# Fitting a nanobody to the helical face of a RelE/ParE toxin

How can a binder cover a greasy patch when acidic side chains lie around it? Burying hydrocarbon is favorable, but burying a carboxylate without a partner is costly. This is the problem posed by a largely helical site on a type II toxin-antitoxin RelE/ParE family toxin from an unclassified Acinetobacter.

Target sequence: MNDTYQVVYSIEAEQDLVEILVYGIQTWGEVQAESFYLDMQSKIETLKTQPHRVCEKQLSNGRKVRDFMLLDTPYRAPFIIDQKKQQVIILRILRTERIFKD

Starting nanobody: QVQLVESGGGLVQAGGSLRLSCAASGFTDGNLIIWWYRQAPGKEREWVAAIDNIGQETWYADSVKGRFTISRDNAKNTVYLQMNSLKPEDTAVYYCNVYQIGGTGPLENYWGQGTQVTVSA

Predicted complex (target, then binder):
Amino acid sequence: MNDTYQVVYSIEAEQDLVEILVYGIQTWGEVQAESFYLDMQSKIETLKTQPHRVCEKQLSNGRKVRDFMLLDTPYRAPFIIDQKKQQVIILRILRTERIFKD
Amino acid sequence: QVQLVESGGGLVQAGGSLRLSCAASGFTDGNLIIWWYRQAPGKEREWVAAIDNIGQETWYADSVKGRFTISRDNAKNTVYLQMNSLKPEDTAVYYCNVYQIGGTGPLENYWGQGTQVTVSA
């Protein structure tokens, strides 16, 4: 199946992006922070094709998520797939050491 | 059309206060992050303060912490910068800047025309 999924961000994931951009501006300055933001966004957008390549794992509350590691960054993006809507829903964008809680 | 209108600048003596406003209009979608930057003569532009899309989190440059307060009125798409205990080194053109963050969309960045703040000794 040669499907393309729409990648959508939850409200919480958009807030995570804001915090990452602000941190980057404070730490590295505008140019490098914007470049890093765009690099992360580009990596997340690869989920528009073959998002099932990322295996599910089950959370303690029984919910299933897919935990996408953003290579060459300290972040990961847990997501779910809505098959009916053909959407990849990004739940959060978290530092890799941070534990995702529902 | 996107518009950013800064106001509230002026001449003030050291120790005084000013309140800047930035009104944003013409944005169609996504989250708006409205930031204050400043540029003194002969210096690079520097960020001063930022506020998140819902007004819960604020950030400040070290040079203004404790003296400046950023706030927003989401109903008016307006961000305020309350500047207290002003110093001559705060003299600059103050700009508001908007990042439009839409998750999958491009990171768009818009600047106002600026408002002059002059702090005399």

Every structure and outcome here comes from prediction, and no binding has been measured. Residues are numbered sequentially along each chain, without an antibody numbering scheme.

At the start, the binder's Ile33, Trp35, Trp47, Trp59 and Tyr99 cover a patch formed by target Val18, Leu21, Val22 and Ile25. Target Glu14, Glu19, Glu30 and Glu34 lie around it, and the binder's CDR3 loop extends toward target Tyr9, Tyr37 and Gln41. Each step edits the best design so far, and edited residues always belong to the binder.

## Step 1

Problem: Would Tyr99 to Phe and Thr104 to Ile, both in CDR3, be predicted to mature affinity?

Solution: No, predicted affinity stays flat, and neither is kept. Without its hydroxyl, Phe99 cannot hydrogen-bond to target Glu34. It keeps target Leu21 but lets go of Ile25, while Ile104 loses threonine's contacts with target Val7, Tyr9 and Glu45. Binder Asn109 gains a hydrogen bond to Glu34, perhaps compensating.

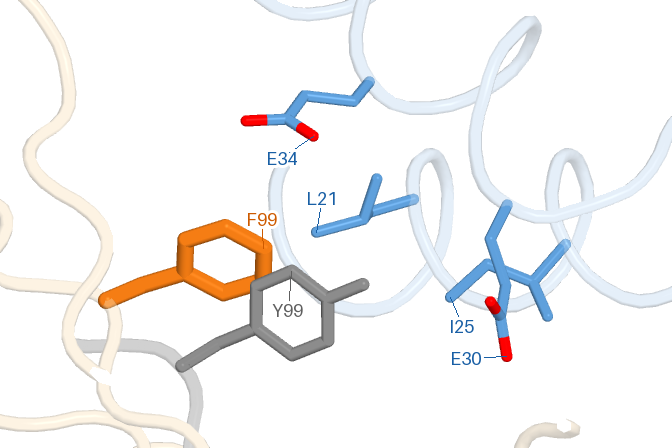
Tyr99 to Phe is shown with target Leu21, Ile25, Glu30 and Glu34, the old side chain in gray, the new in orange and the target's residues in blue. Dashes in these pictures mark polar contacts in a single prediction; a bond that most other predictions lack is treated as absent in the text.

## Step 2

Problem: Which is predicted to bind more tightly, the best design so far or a variant with Asn31 to Arg (CDR1), Gln56 to Leu (CDR2) and Asn109 to Lys (CDR3)?

Solution: Neither; they look equivalent in the model, so the start stays. Arg31 turns a hydrogen bond with target Glu14 into a salt bridge, Lys109 pairs with target Glu30 and Glu34, and Leu56 grazes target Gln15. Binder Tyr37, in the framework, loses its hydrogen bond to Glu30. New ion pairs may not always repay the cost of shedding water.

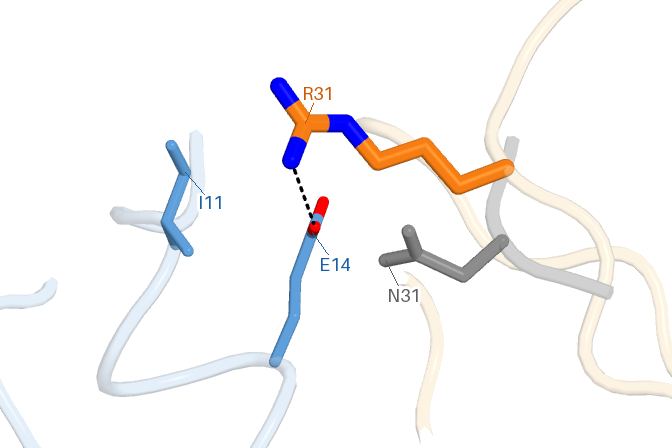
Asn31 to Arg appears beside target Ile11 and Glu14.

## Step 3

Problem: Do Gly105 to Ser and Asn109 to Glu, both in CDR3, bring stronger modelled binding?

Solution: No, predicted binding weakens, and both are dropped. The model cannot place this variant reliably, so any explanation is tentative. Glu109 may be repelled by target Glu34, and serine may disturb the backbone hydrogen bond from Gly105 to target Gln41.

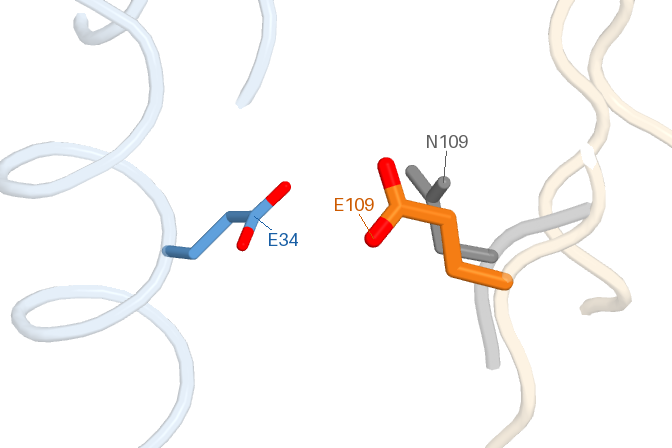
Asn109 to Glu is laid onto the earlier design's pose, near target Glu34.

## Step 4

Problem: Would Asn31 to Arg with Gly103 to Arg, in CDR3, be expected to mature affinity?

Solution: No, computed affinity is about level, and the start remains. Arg31 again forms a salt bridge with target Glu14. Position 103 holds target Gln41 through its backbone, which arginine does just as glycine did.

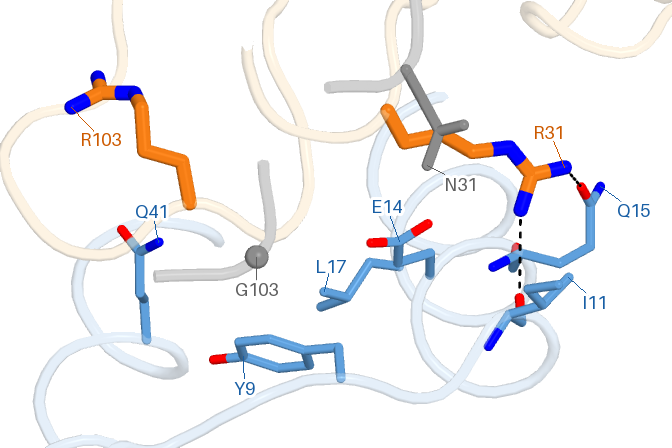
Gly103 to Arg and Asn31 to Arg are drawn with target residues including Tyr9, Glu14 and Gln41.

## Step 5

Problem: Compare a variant carrying Asn31 to Phe, Ile33 to Leu (CDR1) and Thr104 to Val with the best design so far. Which is expected to bind more tightly?

Solution: Neither, by prediction, so nothing is kept. Phe31 trades the hydrogen bond to target Glu14 for packing against Glu14, Gln15 and Val18. Leu33 reaches beyond target Val18 to Leu21 and Val22, while Val104 keeps only target Glu45. The gains and losses plausibly cancel.

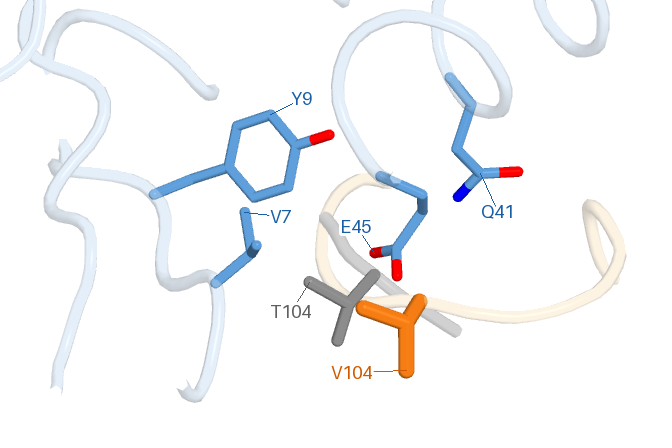
Thr104 to Val is shown with target Val7, Tyr9, Gln41 and Glu45.

## Step 6

Problem: Do Pro106 to Val and Asn109 to Lys, both in CDR3, strengthen computed binding?

Solution: Yes, much stronger binding is predicted, and both carry forward. Asn109 only brushed target Glu34, whereas the longer, positive lysine lies against it and forms salt bridges with it and Glu30. Binder Tyr99 takes over from binder Tyr37 in bonding to Glu30. Val106 merely grazes target Gln41, though removing proline may let the loop settle differently. Lys109 made the same bridges in step 2 without a net gain, so the credit belongs to the pair.

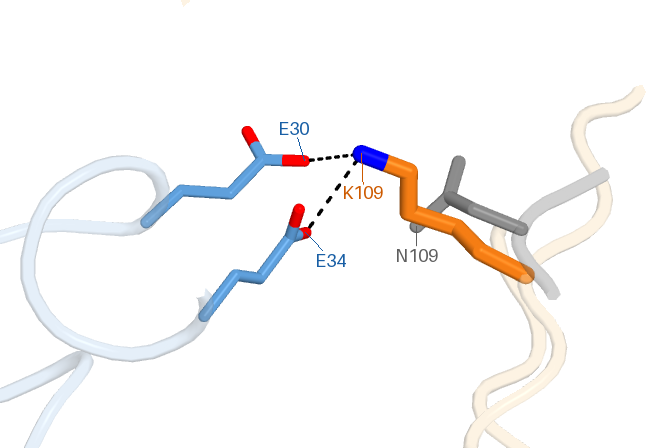
Asn109 to Lys is drawn with target Glu30 and Glu34.

## Step 7

Problem: Would Asn31 to Lys, Glu57 to Lys (CDR2) and Val106 to Thr be predicted to mature affinity?

Solution: No, they erode predicted affinity and are discarded. Lys31 pairs with target Glu14 and Lys57 with target Glu19. However, position 31 gives up target Val18, Thr106 makes no lasting contact, and binder Gly103 loses a backbone hydrogen bond to Glu14. These losses may outweigh the salt bridges.

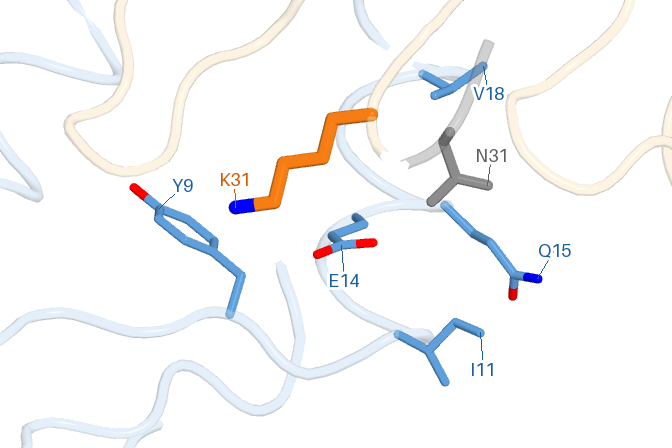
Asn31 to Lys appears with target residues including Glu14, Gln15 and Val18.

## Step 8

Problem: Which has the tighter computed binding, the best design so far or its variant with Thr104 to Ile and Lys109 to Leu?

Solution: The best design so far, by a wide predicted margin, and it stays. Leucine cannot pair with target Glu30 or Glu34, and Ile104 offers only packing against target Glu45. Since Ile104 was tolerated in step 1, losing the lysine is the likelier cause.

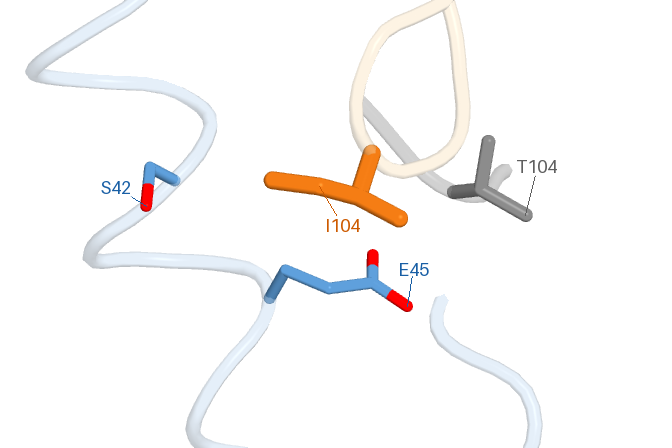
Thr104 to Ile is shown near target Ser42 and Glu45, with the old binder laid onto the new pose.

## Step 9

Problem: Do Ile33 to Tyr, Tyr99 to Glu and Gly102 to Ser (CDR3) bring stronger predicted binding?

Solution: No, modelled binding weakens sharply, and none is kept. Tyr99 covered target Leu21 and Ile25 while hydrogen-bonding to Glu30 and Glu34. Glu99 abandons that packing and sets a negative charge beside both acids, probably the main cost. Tyr33 loses target Val22, and Ser102, like glycine, only skims target Glu14.

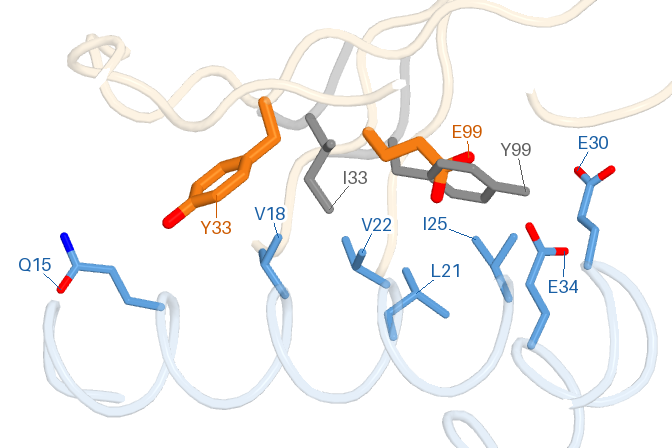
Tyr99 to Glu and Ile33 to Tyr are drawn with target residues including Val18, Leu21, Glu30 and Glu34.

## Step 10

Problem: Would Thr104 to His and Leu107 to Gly, both in CDR3, raise modelled affinity?

Solution: No, expected affinity falls, and both are dropped. Leu107 rested against target Leu21 and Tyr37, and glycine has no side chain to fill that space. His104 finds no stable partner. The binder sits differently, gaining some hydrophobic contacts and losing others, which suggests that the leucine helps seat it.

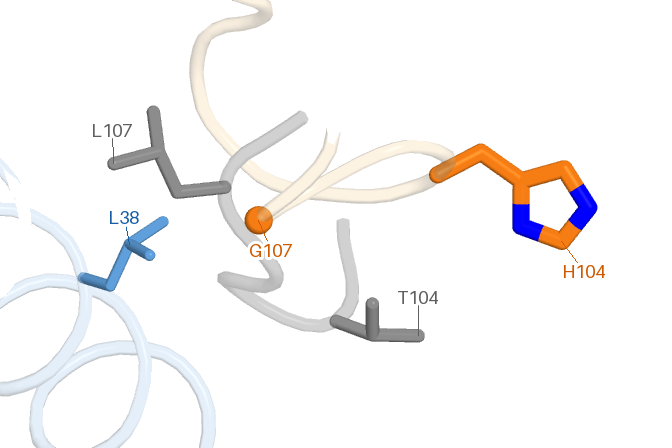
Leu107 to Gly and Thr104 to His appear with target Leu38, the old binder laid onto the new pose.

## Step 11

Problem: Set Tyr99 to Leu, Thr104 to Asn and Gly105 to Ala against the best design so far. Which design is expected to bind more tightly?

Solution: The best design so far is predicted to, and it stays. Leu99 hardly reaches target Leu21 and Ile25 and cannot hydrogen-bond to the acids. Asn104 bonds to target Gln41 through its backbone, and Ala105 keeps glycine's bonds while touching target Tyr9. Binder Gly103, however, loses its backbone bonds to Tyr9 and Glu14. Either the missing ring or the altered loop could be responsible.

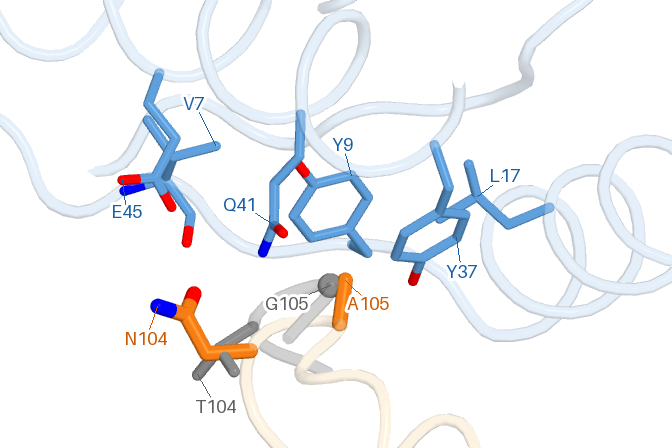
Gly105 to Ala and Thr104 to Asn are shown with target residues including Tyr9, Tyr37 and Gln41.

## Step 12

Problem: Do Gly30 to Tyr (CDR1), Gly103 to Phe and Gly105 to Leu strengthen modelled binding?

Solution: No, predicted binding is far weaker, and all are discarded. No trustworthy placement emerges, so new contacts cannot explain the result. Gly103 and Gly105 held target Tyr9, Glu14, Tyr37 and Gln41 through the backbone, and replacing several glycines with bulky residues may disrupt that fit.

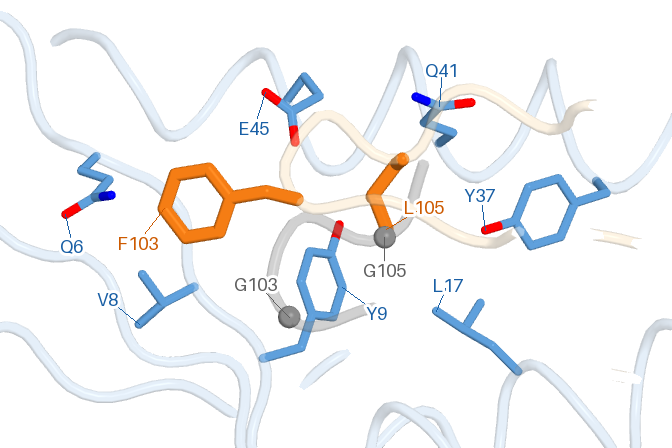
Gly105 to Leu and Gly103 to Phe are drawn with target residues including Tyr9, Tyr37 and Gln41.

## Step 13

Problem: Would Trp35 to Phe (CDR1) and Ile101 to Leu (CDR3) be expected to mature affinity?

Solution: No, computed affinity declines, and neither is kept. Phe35 retains target Val22 and Ile25 and adds Leu21. Ile101 nestled among target Leu17, Val18 and Tyr37, but leucine meets Glu14 instead, and neighboring binder residues lose hydrophobic contacts too. Side-chain shape seems to matter even between isomers.

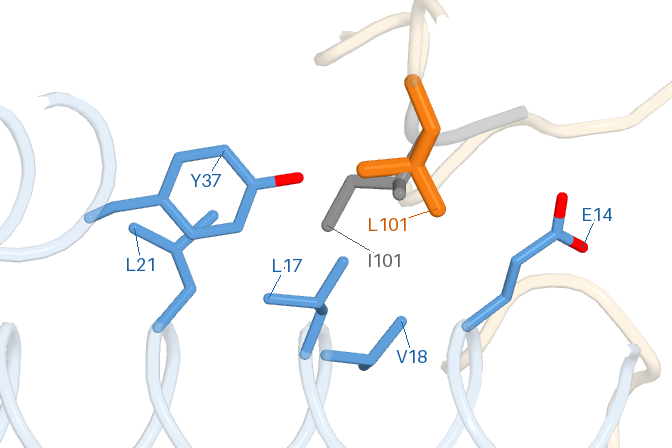
Ile101 to Leu appears with target Glu14, Leu17, Val18, Leu21 and Tyr37.

## Step 14

Problem: Which is predicted to bind more tightly, a variant with Asn31 to Glu and Gly102 to Ala or the best design so far?

Solution: The best design so far, according to the model, so it remains. Glu31 replaces a hydrogen bond to target Glu14 with a facing negative charge and loses target Val18. Ala102 still only brushes Glu14, making repulsion the likelier explanation.

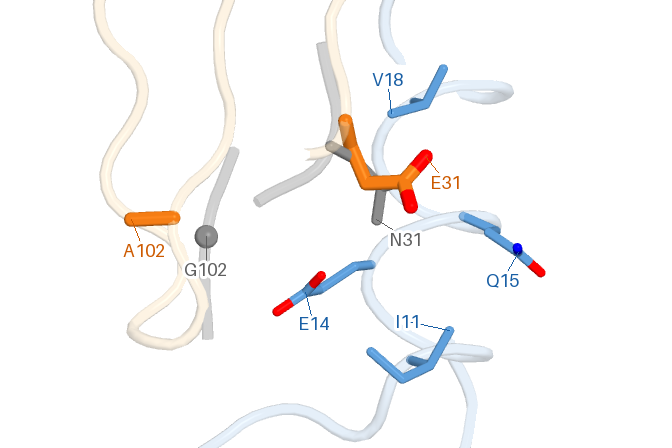
Asn31 to Glu and Gly102 to Ala are shown with target Ile11, Glu14, Gln15 and Val18.

## Step 15

Problem: Do Gly102 to Thr and Gly103 to Arg bring stronger computed binding?

Solution: No; predicted binding matches the reference, and neither is kept. Arg103 preserves the main-chain hydrogen bond with target Tyr9, which needs no particular side chain. Thr102 only skims target Glu14, and positions 31 and 103 lose their hydrogen bonds to that acid without evident cost.

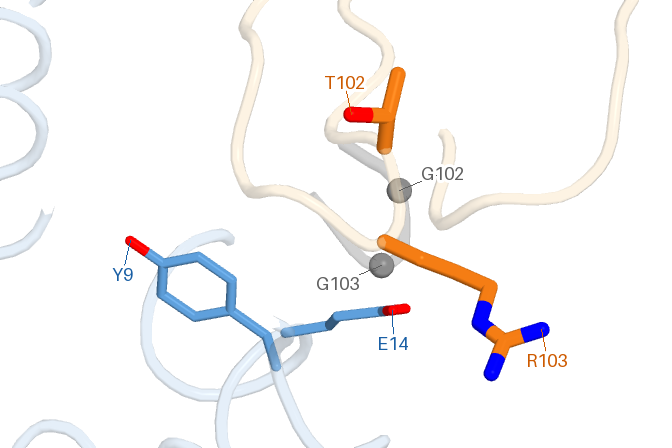
Gly103 to Arg and Gly102 to Thr are drawn with target Tyr9 and Glu14.

## Step 16

Problem: Would Asn31 to Arg with Asp52 to Glu, in CDR2, be expected to mature affinity?

Solution: Yes, predicted affinity improves, and both carry forward. Arg31 keeps target Val18, forms a salt bridge with Glu14, and hydrogen-bonds to Gln15 and the backbone of Ile11. Position 52 has no persistent contact before or after. Arginine's wider network is a plausible cause, but it brought no gain in steps 2 and 4, so the surrounding edits probably matter.

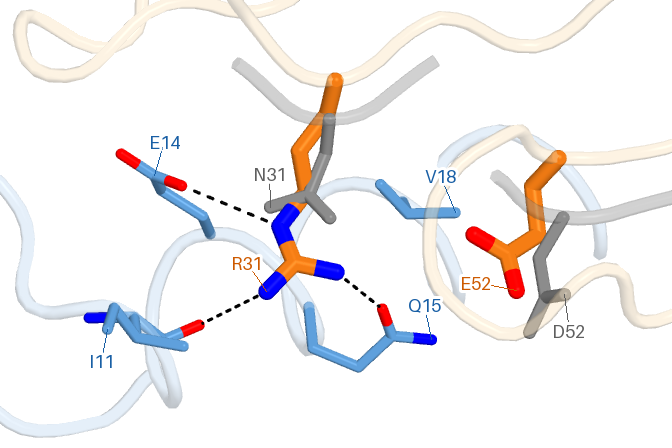
Asn31 to Arg and Asp52 to Glu appear with target Ile11, Glu14, Gln15 and Val18.

## Step 17

Problem: Compare Ile34 to Thr (CDR1), Gly55 to Glu (CDR2) and Gly103 to Arg with the best design so far. Which design is expected to bind more tightly?

Solution: The variant is predicted to, and all three edits carry forward. The contacts do not explain why. Position 34 stays off the target, Arg103 keeps the existing main-chain bond with target Tyr9, and Glu55 even places a negative charge near target Glu19.

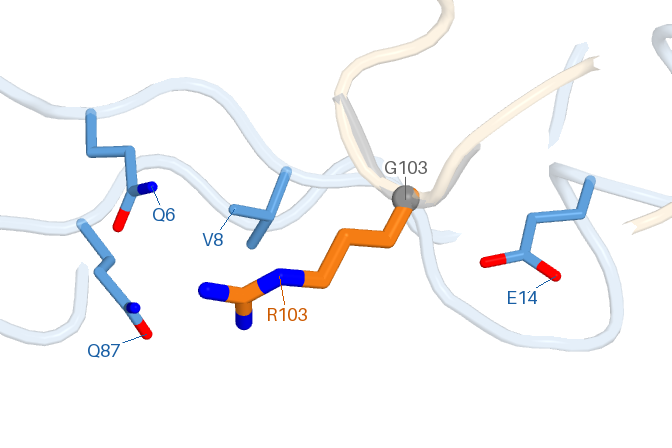
Gly103 to Arg is shown with target Gln6, Val8, Glu14 and Gln87.

## Step 18

Problem: Do Trp59 to Ser (CDR2), Gly102 to His and Gly105 to Leu strengthen predicted binding?

Solution: No, modelled binding weakens, and none is kept. Ser59 hydrogen-bonds to target Gln26 but leaves Val22, which tryptophan covered. His102 finds no partner. Leu105 keeps its backbone bonds and reaches target Tyr9 and Leu17, yet binder Ile101 loses Leu17 and binder Arg103 loses Tyr9. The leucine may be displacing its neighbors.

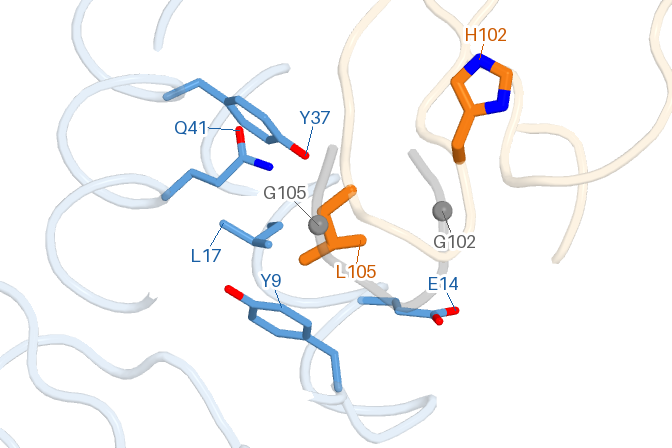
Gly105 to Leu and Gly102 to His are drawn with target Tyr9, Glu14, Leu17, Tyr37 and Gln41.

## Step 19

Problem: Would Glu57 to Gln and Tyr99 to His be predicted to mature affinity?

Solution: No, expected affinity stays flat, and neither is kept. Gln57 removes a negative charge near target Glu19 and hydrogen-bonds to Gln15. His99 keeps target Leu21 and the hydrogen bond to Glu34, but its smaller ring misses Ile25. The two effects may offset each other.

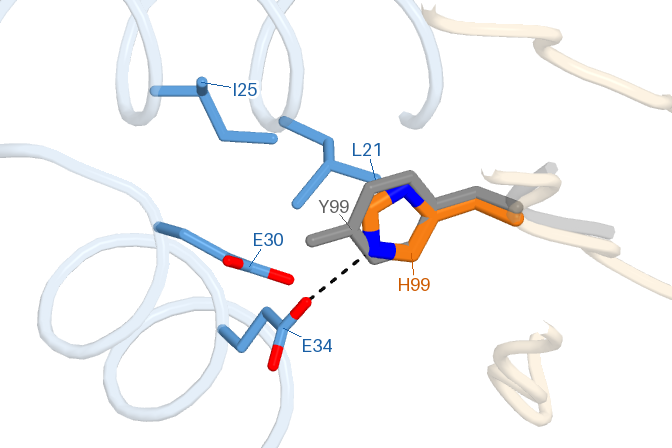
Tyr99 to His appears with target Leu21, Ile25, Glu30 and Glu34.

## The resulting design

The best design overall comes from step 17. It carries Asn31 to Arg, Ile34 to Thr, Asp52 to Glu, Gly55 to Glu, Gly103 to Arg, Pro106 to Val and Asn109 to Lys. Its interface is modelled with confidence, and its predicted binding is far stronger than that of the start.

Final nanobody: QVQLVESGGGLVQAGGSLRLSCAASGFTDGRLITWWYRQAPGKEREWVAAIENIEQETWYADSVKGRFTISRDNAKNTVYLQMNSLKPEDTAVYYCNVYQIGRTGVLEKYWGQGTQVTVSA

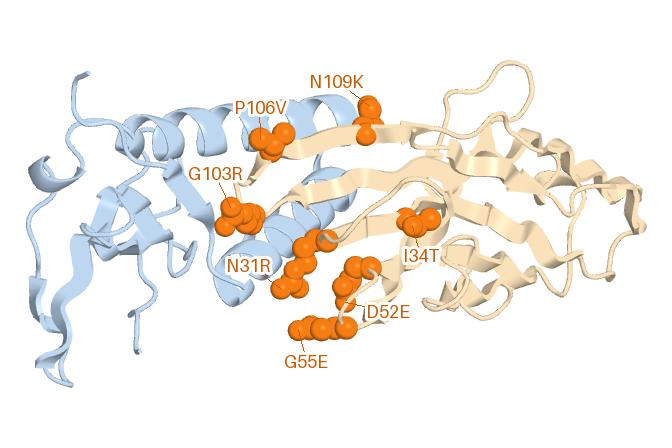
The whole final complex is shown with the target in pale blue, the binder in pale orange and the side chains that differ from the start as orange spheres.

## What this target wants from a binder

The predictions favor a hydrophobic center flanked by positive charges. Binder Ile33, Trp35 and Trp59 cover target Val18, Val22 and Ile25, while Ile101 and Leu107 meet target Tyr37. Binder position 99 appears to want an aromatic ring against target Leu21, since variants with Phe or His hold level and those with Leu or Glu fall behind.

At the edges, the model favors binder Arg31 against target Glu14 and Lys109 between target Glu30 and Glu34, with framework Arg45 and Tyr37 also holding Glu30. Arg31 and Lys109 pay off only in certain combinations, so a salt bridge alone is no promise of gain. CDR3 also binds through its backbone, at position 103 to target Tyr9 and at 105 to target Tyr37 and Gln41. Arginine fits at 103, but every variant that replaces Gly105 fares worse.

Although these edits are never tested alone, the predictions argue against acids at binder positions 31, 99 and 109, against shrinking Trp59 or Leu107 or swapping Ile101 for leucine, and against loading several loop glycines with bulky side chains. Negative charge near target Glu19, by contrast, appears to be tolerated.